# A minibinder on the helical surface of a GLTP domain

The surface covered by this binder belonged to a GLTP domain-containing protein from Strongyloidoidea. It was formed mostly by helices, which presented a mixture of aromatic, aliphatic, polar and charged side chains.

Target sequence, possibly one domain of the protein: MAQNEQHFNLDKVIDHFEQALNGNEDIFMEQYLEAYRELNKIFGILGRIFGFVESDVTEKVAILDTFLANDKANYSSVGTMIKHECHSNQCPKGNGSRTLLRLHRALQFIILFVEGLKNSQDNGMAISTVCKTSYDKTLANYHGFFIRKSVAVAVYTLPSREYIIKGFFTHADEDVSNQTIHILADKFKRVGQNVYDRIQEMYTHNNLLELP

Starting minibinder, 68 residues: MTEKELEEKIKRFEELADEFEEALEEAGPNSDDFFSVFPPEKTKEMLELFIESLEFFKEEGFKDEIFQ

The predicted pose of the binder on its target:
């Protein structure tokens, strides 16, 4: 079974990200990866074509899990991984830092998309527009023509608003109140943005934001 | 699949994606009008071409250049 769970649970993501933030100015790797395993379920909600994104994220998480399992001292946090792998703007001792960078870029998209879903409950914006706009502001900056064109099409294959909202904001496939959506989305934005900002600062200070 | 076959599939995908965007401009966000201009069969073809292309890139080890 995919992730062996049927339902995405945004509270679980928030809890793991909060635990990842327990390091002062650092991010605990295990908790970041647990949060990302849960986050990855959203691509199963978005439809068949997003299964390639889900598969790609699964592989990247597995790479980092393997480094963590084999070398806990050096991979216990994002900060220790960077110190271990990297010097100047290169990482000759391993590829965990470049792998995490791709998850970091995807997290920016996810944060904007979840906020857009929340706001669409109030302003009626089409889910395809929410997704495309979130993509254009984030991941599109790193993708070539083929992927950008593919996303422009893929957003029109998304399931109904009701299916997506239920999938993102309830783990039990039940109706969800607008108040609950706002509470969860606002908490996820706050916690997720803190995780994003810390990683962004660490990569910026080490000149690693453009790792190939 | 060969590199020539892949290039042909990507070219076909891009042609269909252009038609898709033109159909969106012509029909707007209303799905009934859209499907009269861009039938579901073309959407299925686009998805199959996209999937085949990504599977080829994954098998050839180019996935990191694509999923940045």
């Amino acid at each position: 079974m995919a992730q062996n769970e049927q339902h995405f649970n945004l509270d679980k993501v928030i809890d793991h990200f909060e635990q990842a933030l327990n390091g002062n100015e650092d991010i605990f790797m295990e908790q970041y990866l647990e949060a990302y395993r849960e986050l990855n379920k959203i691509f199963g909600i978005l439809g068949r074509i997003f299964g390639f994104v889900e598969s790609d994220v699964t592989e990247k998480v597995a790479i980092l899990d393997t480094f963590l399992a084999n070398d806990k001292a050096n991979y216990s946090s994002v900060g220790t991984m960077i110190k271990h792998e990297c010097h100047s703007n290169q990482c000759p001792k391993g590829n965990g830092s470049r792998t995490l960078l791709r998850l970091h870029r995807a997290l920016q998209f996810i944060i904007l998309f979840v906020e857009g879903l929340k706001n669409s409950q109030d302003n009626g914006m089409a889910i395809s527009t929410v997704c495309k706009t979130s993509y254009d502001k984030t991941l599109a900056n790193y993708h070539g023509f083929f992927i950008r064109k593919s996303v422009a099409v893929a957003v029109y294959t998304l399931p109904s608003r009701e299916y997506i909202i239920k999938g993102f904001f309830t783990h039990a496939d039940e109706d969800v109140s607008n108040q609950t959506i706002h509470i969860l989305a606002d908490k996820f934005k706050r916690v997720g943005q803190n995780v994003y900002d810390r990683i962004q600062e660490m990569y910026t200070h080490n000149n690693l934001l453009e790792l190939p | 699949m060969t590199e020539k076959e892949l290039e042909e599939k990507i070219k076909r995908f891009e042609e269909l994606a252009d038609e898709f965007e033109e159909a969106l401009e012509e029909a707007g966000p209303n799905s009934d009008d859209f499907f009269s201009v861009f039938p579901p069969e073309k959407t299925k073809e686009m998805l199959e071409l996209f999937i085949e292309s990504l599977e080829f890139f994954k098998e050839e080890g180019f996935k990191d250049e694509i999923f940045q």

The structures and binding effects described here were all computed, and experiments might show something different. Each variant was made from the best design so far, called the template, and compared with it.

## F34->G

The mutation F34->G, in the loop after the binder's first helix, was predicted to stabilize the complex greatly. The starting design could not be placed reliably on the target, whereas the variant could, with G34 just grazing target Y156. Glycine offers almost no contact surface, so the benefit may have come from removing an obstructive ring or letting the loop bend differently. This variant became the template.

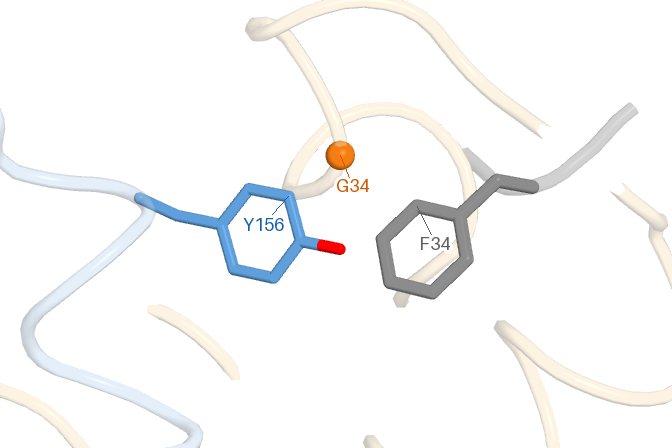
F34->G near target Y156, with the old binder laid onto the new pose, the old side chain in gray, the new residue in orange and the target in blue. Dashes in these pictures mark polar contacts in a single prediction; the discussion ignores those that don't recur across predictions.

## E21->V

In binder helix 1, E21->V was predicted to destabilize the complex severely. The glutamate had formed a salt bridge with target K149 and rested against target A152. With valine, the binder had no dependable placement. A short, uncharged side chain cannot pair with lysine, and valine's branching may also have suited the helix poorly. The template kept E21.

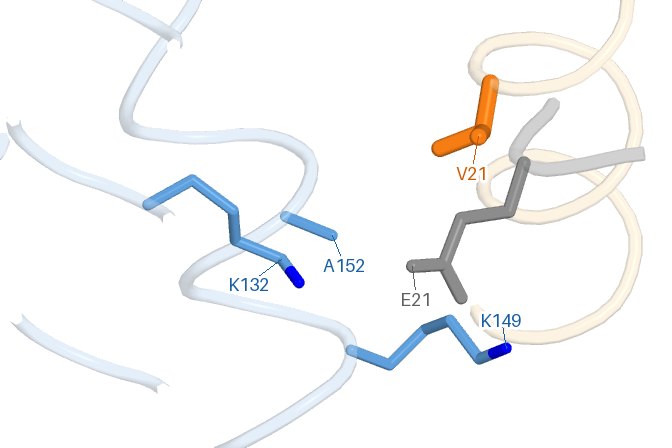
E21->V with target K132, K149 and A152.

## E14->F

The helix 1 mutation E14->F was predicted to destabilize the complex and was not kept. Like the glutamate, the new ring lay against target F145 and F146, and it also reached target K149. Elsewhere, binder E55 met target F52, but binder I10 left target F146 and binder F13 left target K149. The added ring may have competed with its neighbors for surface they already covered.

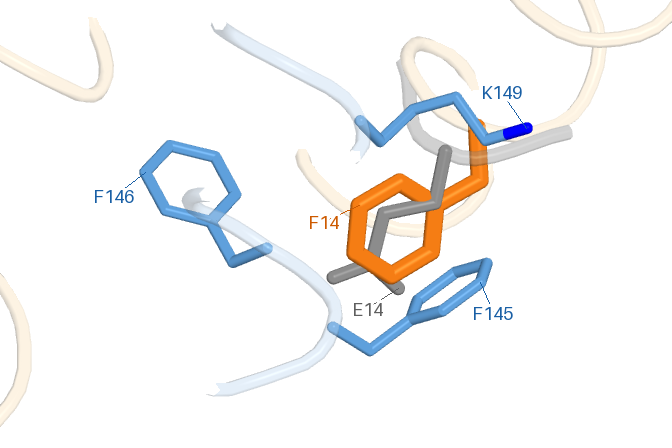
E14->F with target F145, F146 and K149.

## L24->Q

Destabilization was predicted for L24->Q, farther along helix 1. Both leucine and glutamine touched target Y156, and the variant added a backbone hydrogen bond between binder P29 and target T129. A polar amide was probably a poorer partner than leucine for the tyrosine ring, even though the contact persisted. L24 stayed in the template.

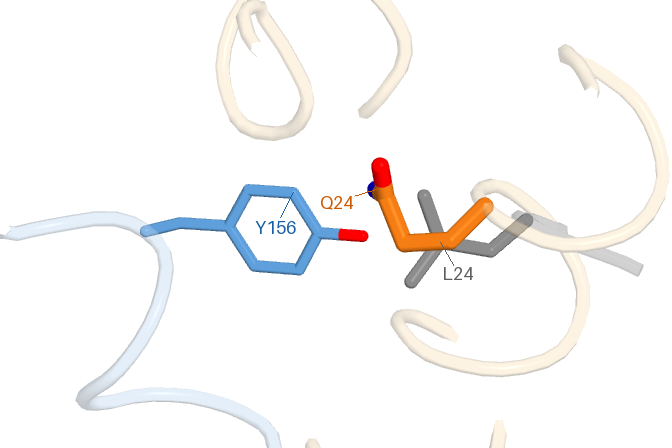
L24->Q beside target Y156.

## L47->A

Shortening a helix 2 side chain through L47->A was predicted to destabilize the complex greatly. The leucine had only brushed target V153 and T157, yet the alanine variant could not be positioned with confidence. Such light contact did not explain so large an effect. L47, which was retained, may have supported the binder's own fold beneath the interface.

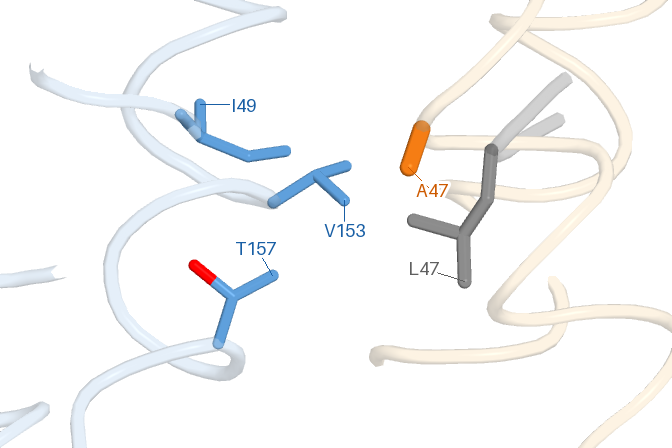
L47->A with target I49, V153 and T157.

## F35->T

The loop mutation F35->T brought a large predicted destabilization and was discarded. The phenylalanine had lain across target V153, Y156 and T157, whereas no reliable binding arrangement emerged with threonine. The smaller, more polar side chain probably could not cover this largely hydrophobic patch.

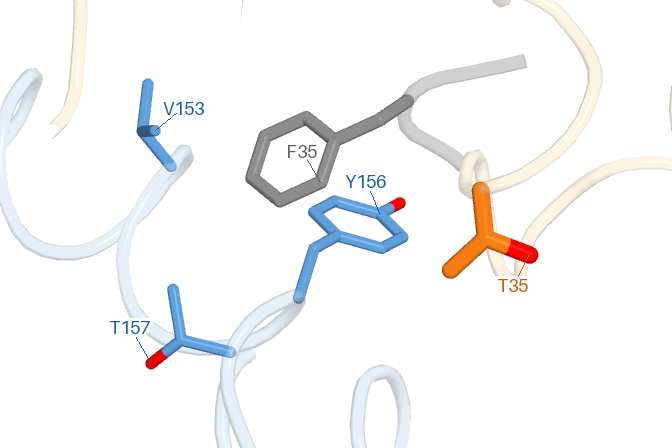
F35->T with target V153, Y156 and T157.

## I10->L

Exchanging isomers in helix 1, I10->L, was predicted to destabilize the complex. Either side chain contacted target F146. However, binder F50 lost touch with target V153, and binder D64 moved away from the similarly charged target D56. The altered shape may have shifted the binder enough to cost more in packing than it saved in repulsion. The template retained I10.

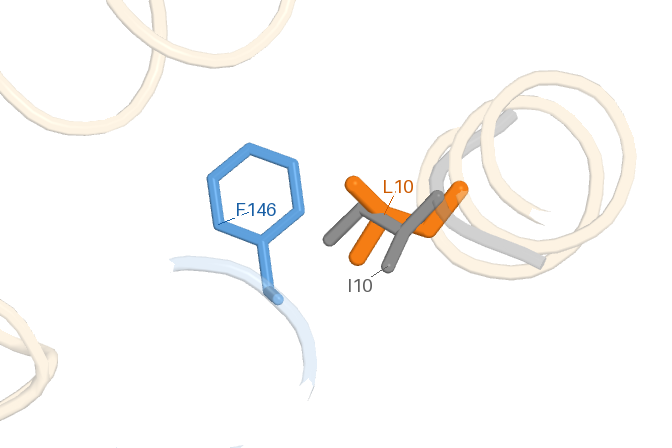
I10->L beside target F146.

## F57->R

With F57->R in helix 2, the complex was predicted to be less stable. The phenylalanine had spanned target F52 and F146, while arginine reached only F146. Binder E55 gained contact with target F52, but binder F50 parted from target V153. A flexible, charged side chain seemed a poor substitute for a ring between aromatic partners, and F57 was kept.

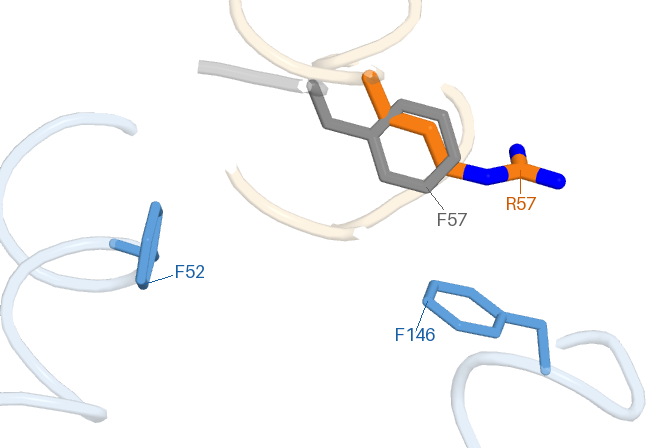
F57->R with target F52 and F146.

## K63->H

In helix 3, K63->H left the predicted stability about the same. The lysine had touched target F52 and formed a salt bridge with target E59, and histidine replaced these interactions with a hydrogen bond to E59. Either that bond compensated, or the lysine's contacts had contributed little. The template did not change.

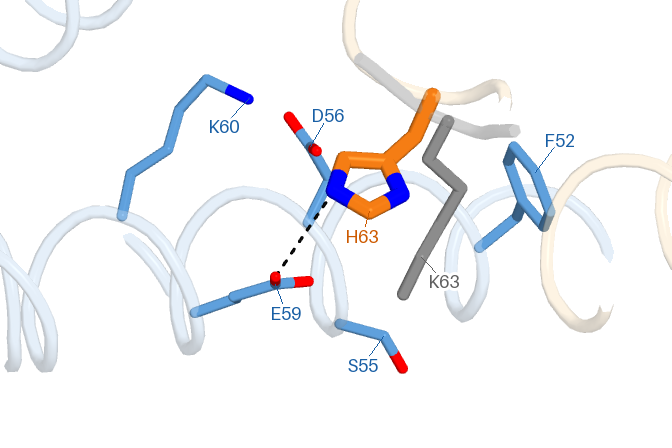
K63->H with target F52, S55, D56, E59 and K60.

## F50->L

The helix 2 mutation F50->L was predicted to stabilize the complex substantially. Phenylalanine had contacted target I49, S150, V153 and A154. Leucine kept I49 and S150, gave up the others and reached target F146. Binder I51 also settled against target R48 and binder E55 against target F52, while binder D64 drew away from the like charge of target D56.

The smaller hydrophobic side chain may have let helix 2 seat better along its length. L50 joined G34 in the template.

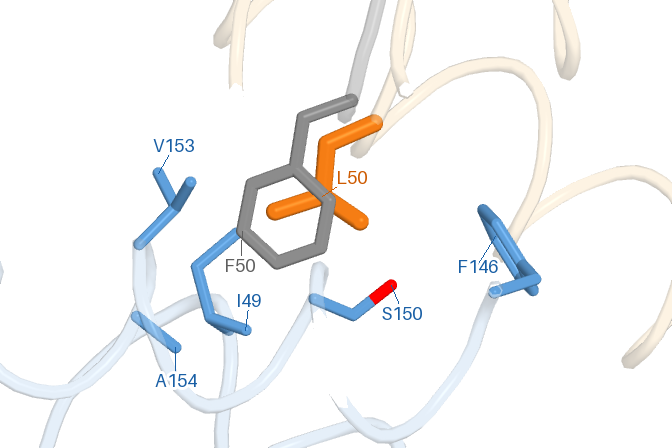
F50->L with target I49, F146, S150, V153 and A154.

## E55->V

Predicted stability was essentially unchanged by E55->V in helix 2. Valine leaned on target F52 as glutamate had, and binder K58 gained a hydrogen bond to target S55. The contact with the ring apparently needed only the carbon atoms that either side chain could supply. The mutation was not carried forward.

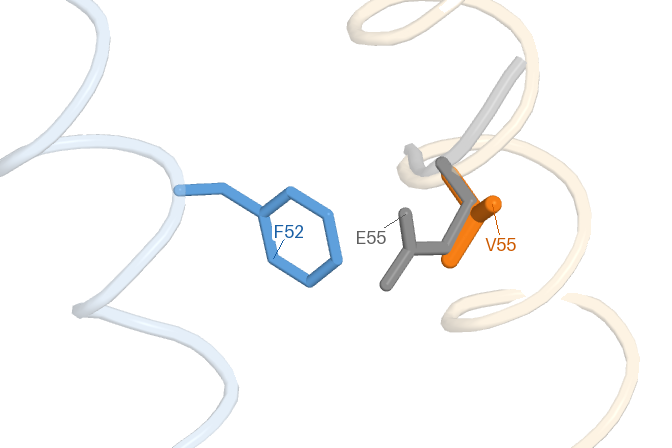
E55->V beside target F52.

## F35->L

The loop variant F35->L was predicted neither to stabilize nor to destabilize the complex appreciably. Leucine held on to target Y156 but not V153 or T157, and binder I51 lost contact with target I49. Set beside the threonine variant, made on an earlier template, this suggested that the position needed a sizable hydrophobic group, though not necessarily a ring. F35 remained.

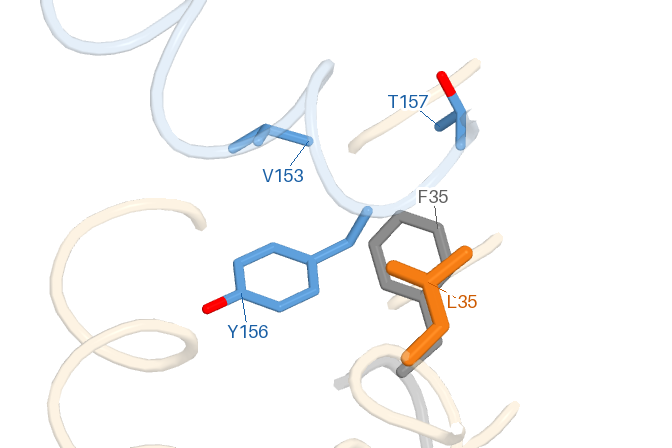
F35->L with target V153, Y156 and T157.

## K63->L

Stabilization was predicted for K63->L in helix 3. In this template, the lysine had lain against target E59 and formed a salt bridge with it, whereas leucine sat against target D56. Binder K58 gained a hydrogen bond to target S55, and binder F67 reached target I147. On the other hand, binder D64 again approached target D56, and binder I51 left target I49.

Histidine had also removed the salt bridge, without benefit, so the gain more plausibly arose from leucine's shape and the adjustments around it. L63 entered the template.

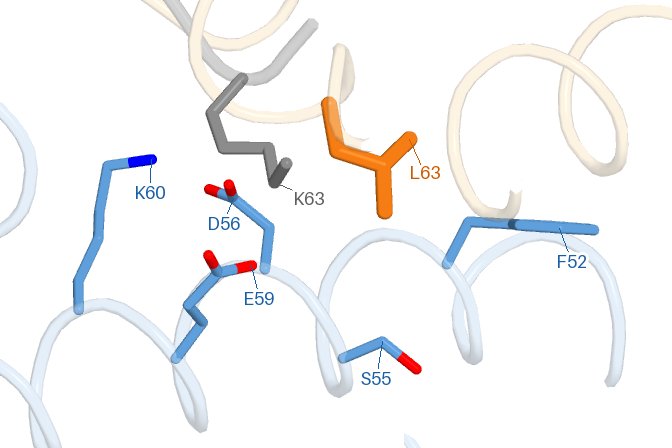
K63->L with target F52, S55, D56, E59 and K60.

## D32->W

The loop mutation D32->W made little difference to predicted stability. The aspartate had touched target A126 and hydrogen-bonded to the backbone of target I127 and S128, as well as to the S128 side chain. Tryptophan made no persistent contact with the target. The contacts did not explain this tolerance, although exposed hydrogen bonds often yield little net energy because water competes for them. The template kept D32.

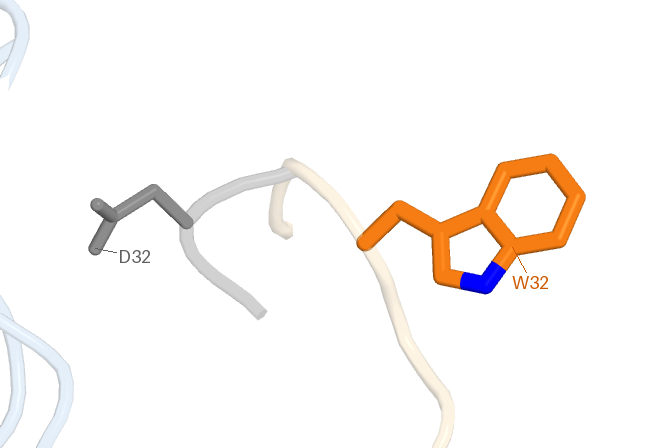
D32->W, with the old binder laid onto the new pose and no target residue near enough to be drawn.

## F20->Q

In helix 1, F20->Q was predicted to destabilize the complex sharply. The ring had covered target V153 and Y156, while glutamine found no lasting partner on the target. Along the same helix, D18 lost its salt bridge with target K149, E21 left target A152 and L24 left target Y156.

New contacts of binder L47 with target V153 and T157, and a backbone hydrogen bond between binder Q68 and target H143, did not compensate. F20 probably anchored this stretch of helix, and it was retained.

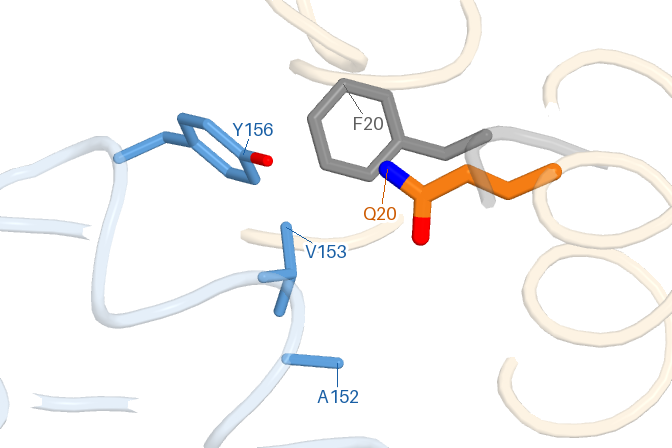
F20->Q with target A152, V153 and Y156.

## F34->G/F50->L/K63->L

The best design of the series combined F34->G/F50->L/K63->L. Its interface was modelled with confidence, and its complex was predicted to be far more stable than that of the starting design.

Final sequence: MTEKELEEKIKRFEELADEFEEALEEAGPNSDDGFSVFPPEKTKEMLELLIESLEFFKEEGFLDEIFQ

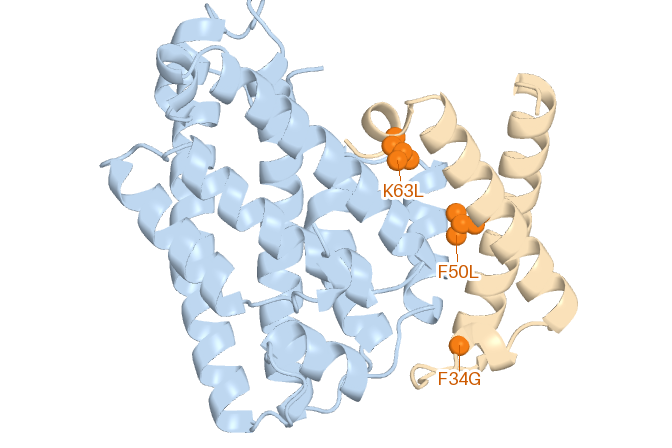
The whole final complex, with the target in pale blue, the binder in pale orange and the side chains that differ from the start as orange spheres.

## What the predictions favored on this target

The predictions favored hydrophobic cover for target V153, Y156 and T157. On the binder, this meant phenylalanine at position 20, leucine at 24 and either of these at 35. Nearby, target K149 was paired with binder D18 and E21, and glutamate was strongly preferred to valine at 21.

Around target I49, F52 and F146, fit appeared to matter more than bulk. The binder fared better with isoleucine than leucine at 10, leucine than phenylalanine at 50, and phenylalanine than arginine at 57. Leucine was favored at 63 despite its acidic surroundings, and G34 and L47 mattered greatly despite little direct contact. Binder positions 32 and 55 tolerated the replacements tried.

The changes to avoid, according to the predictions, were polar side chains facing the patch around target Y156, loss of the acid at binder position 21, truncation at 47 and an extra ring at 14.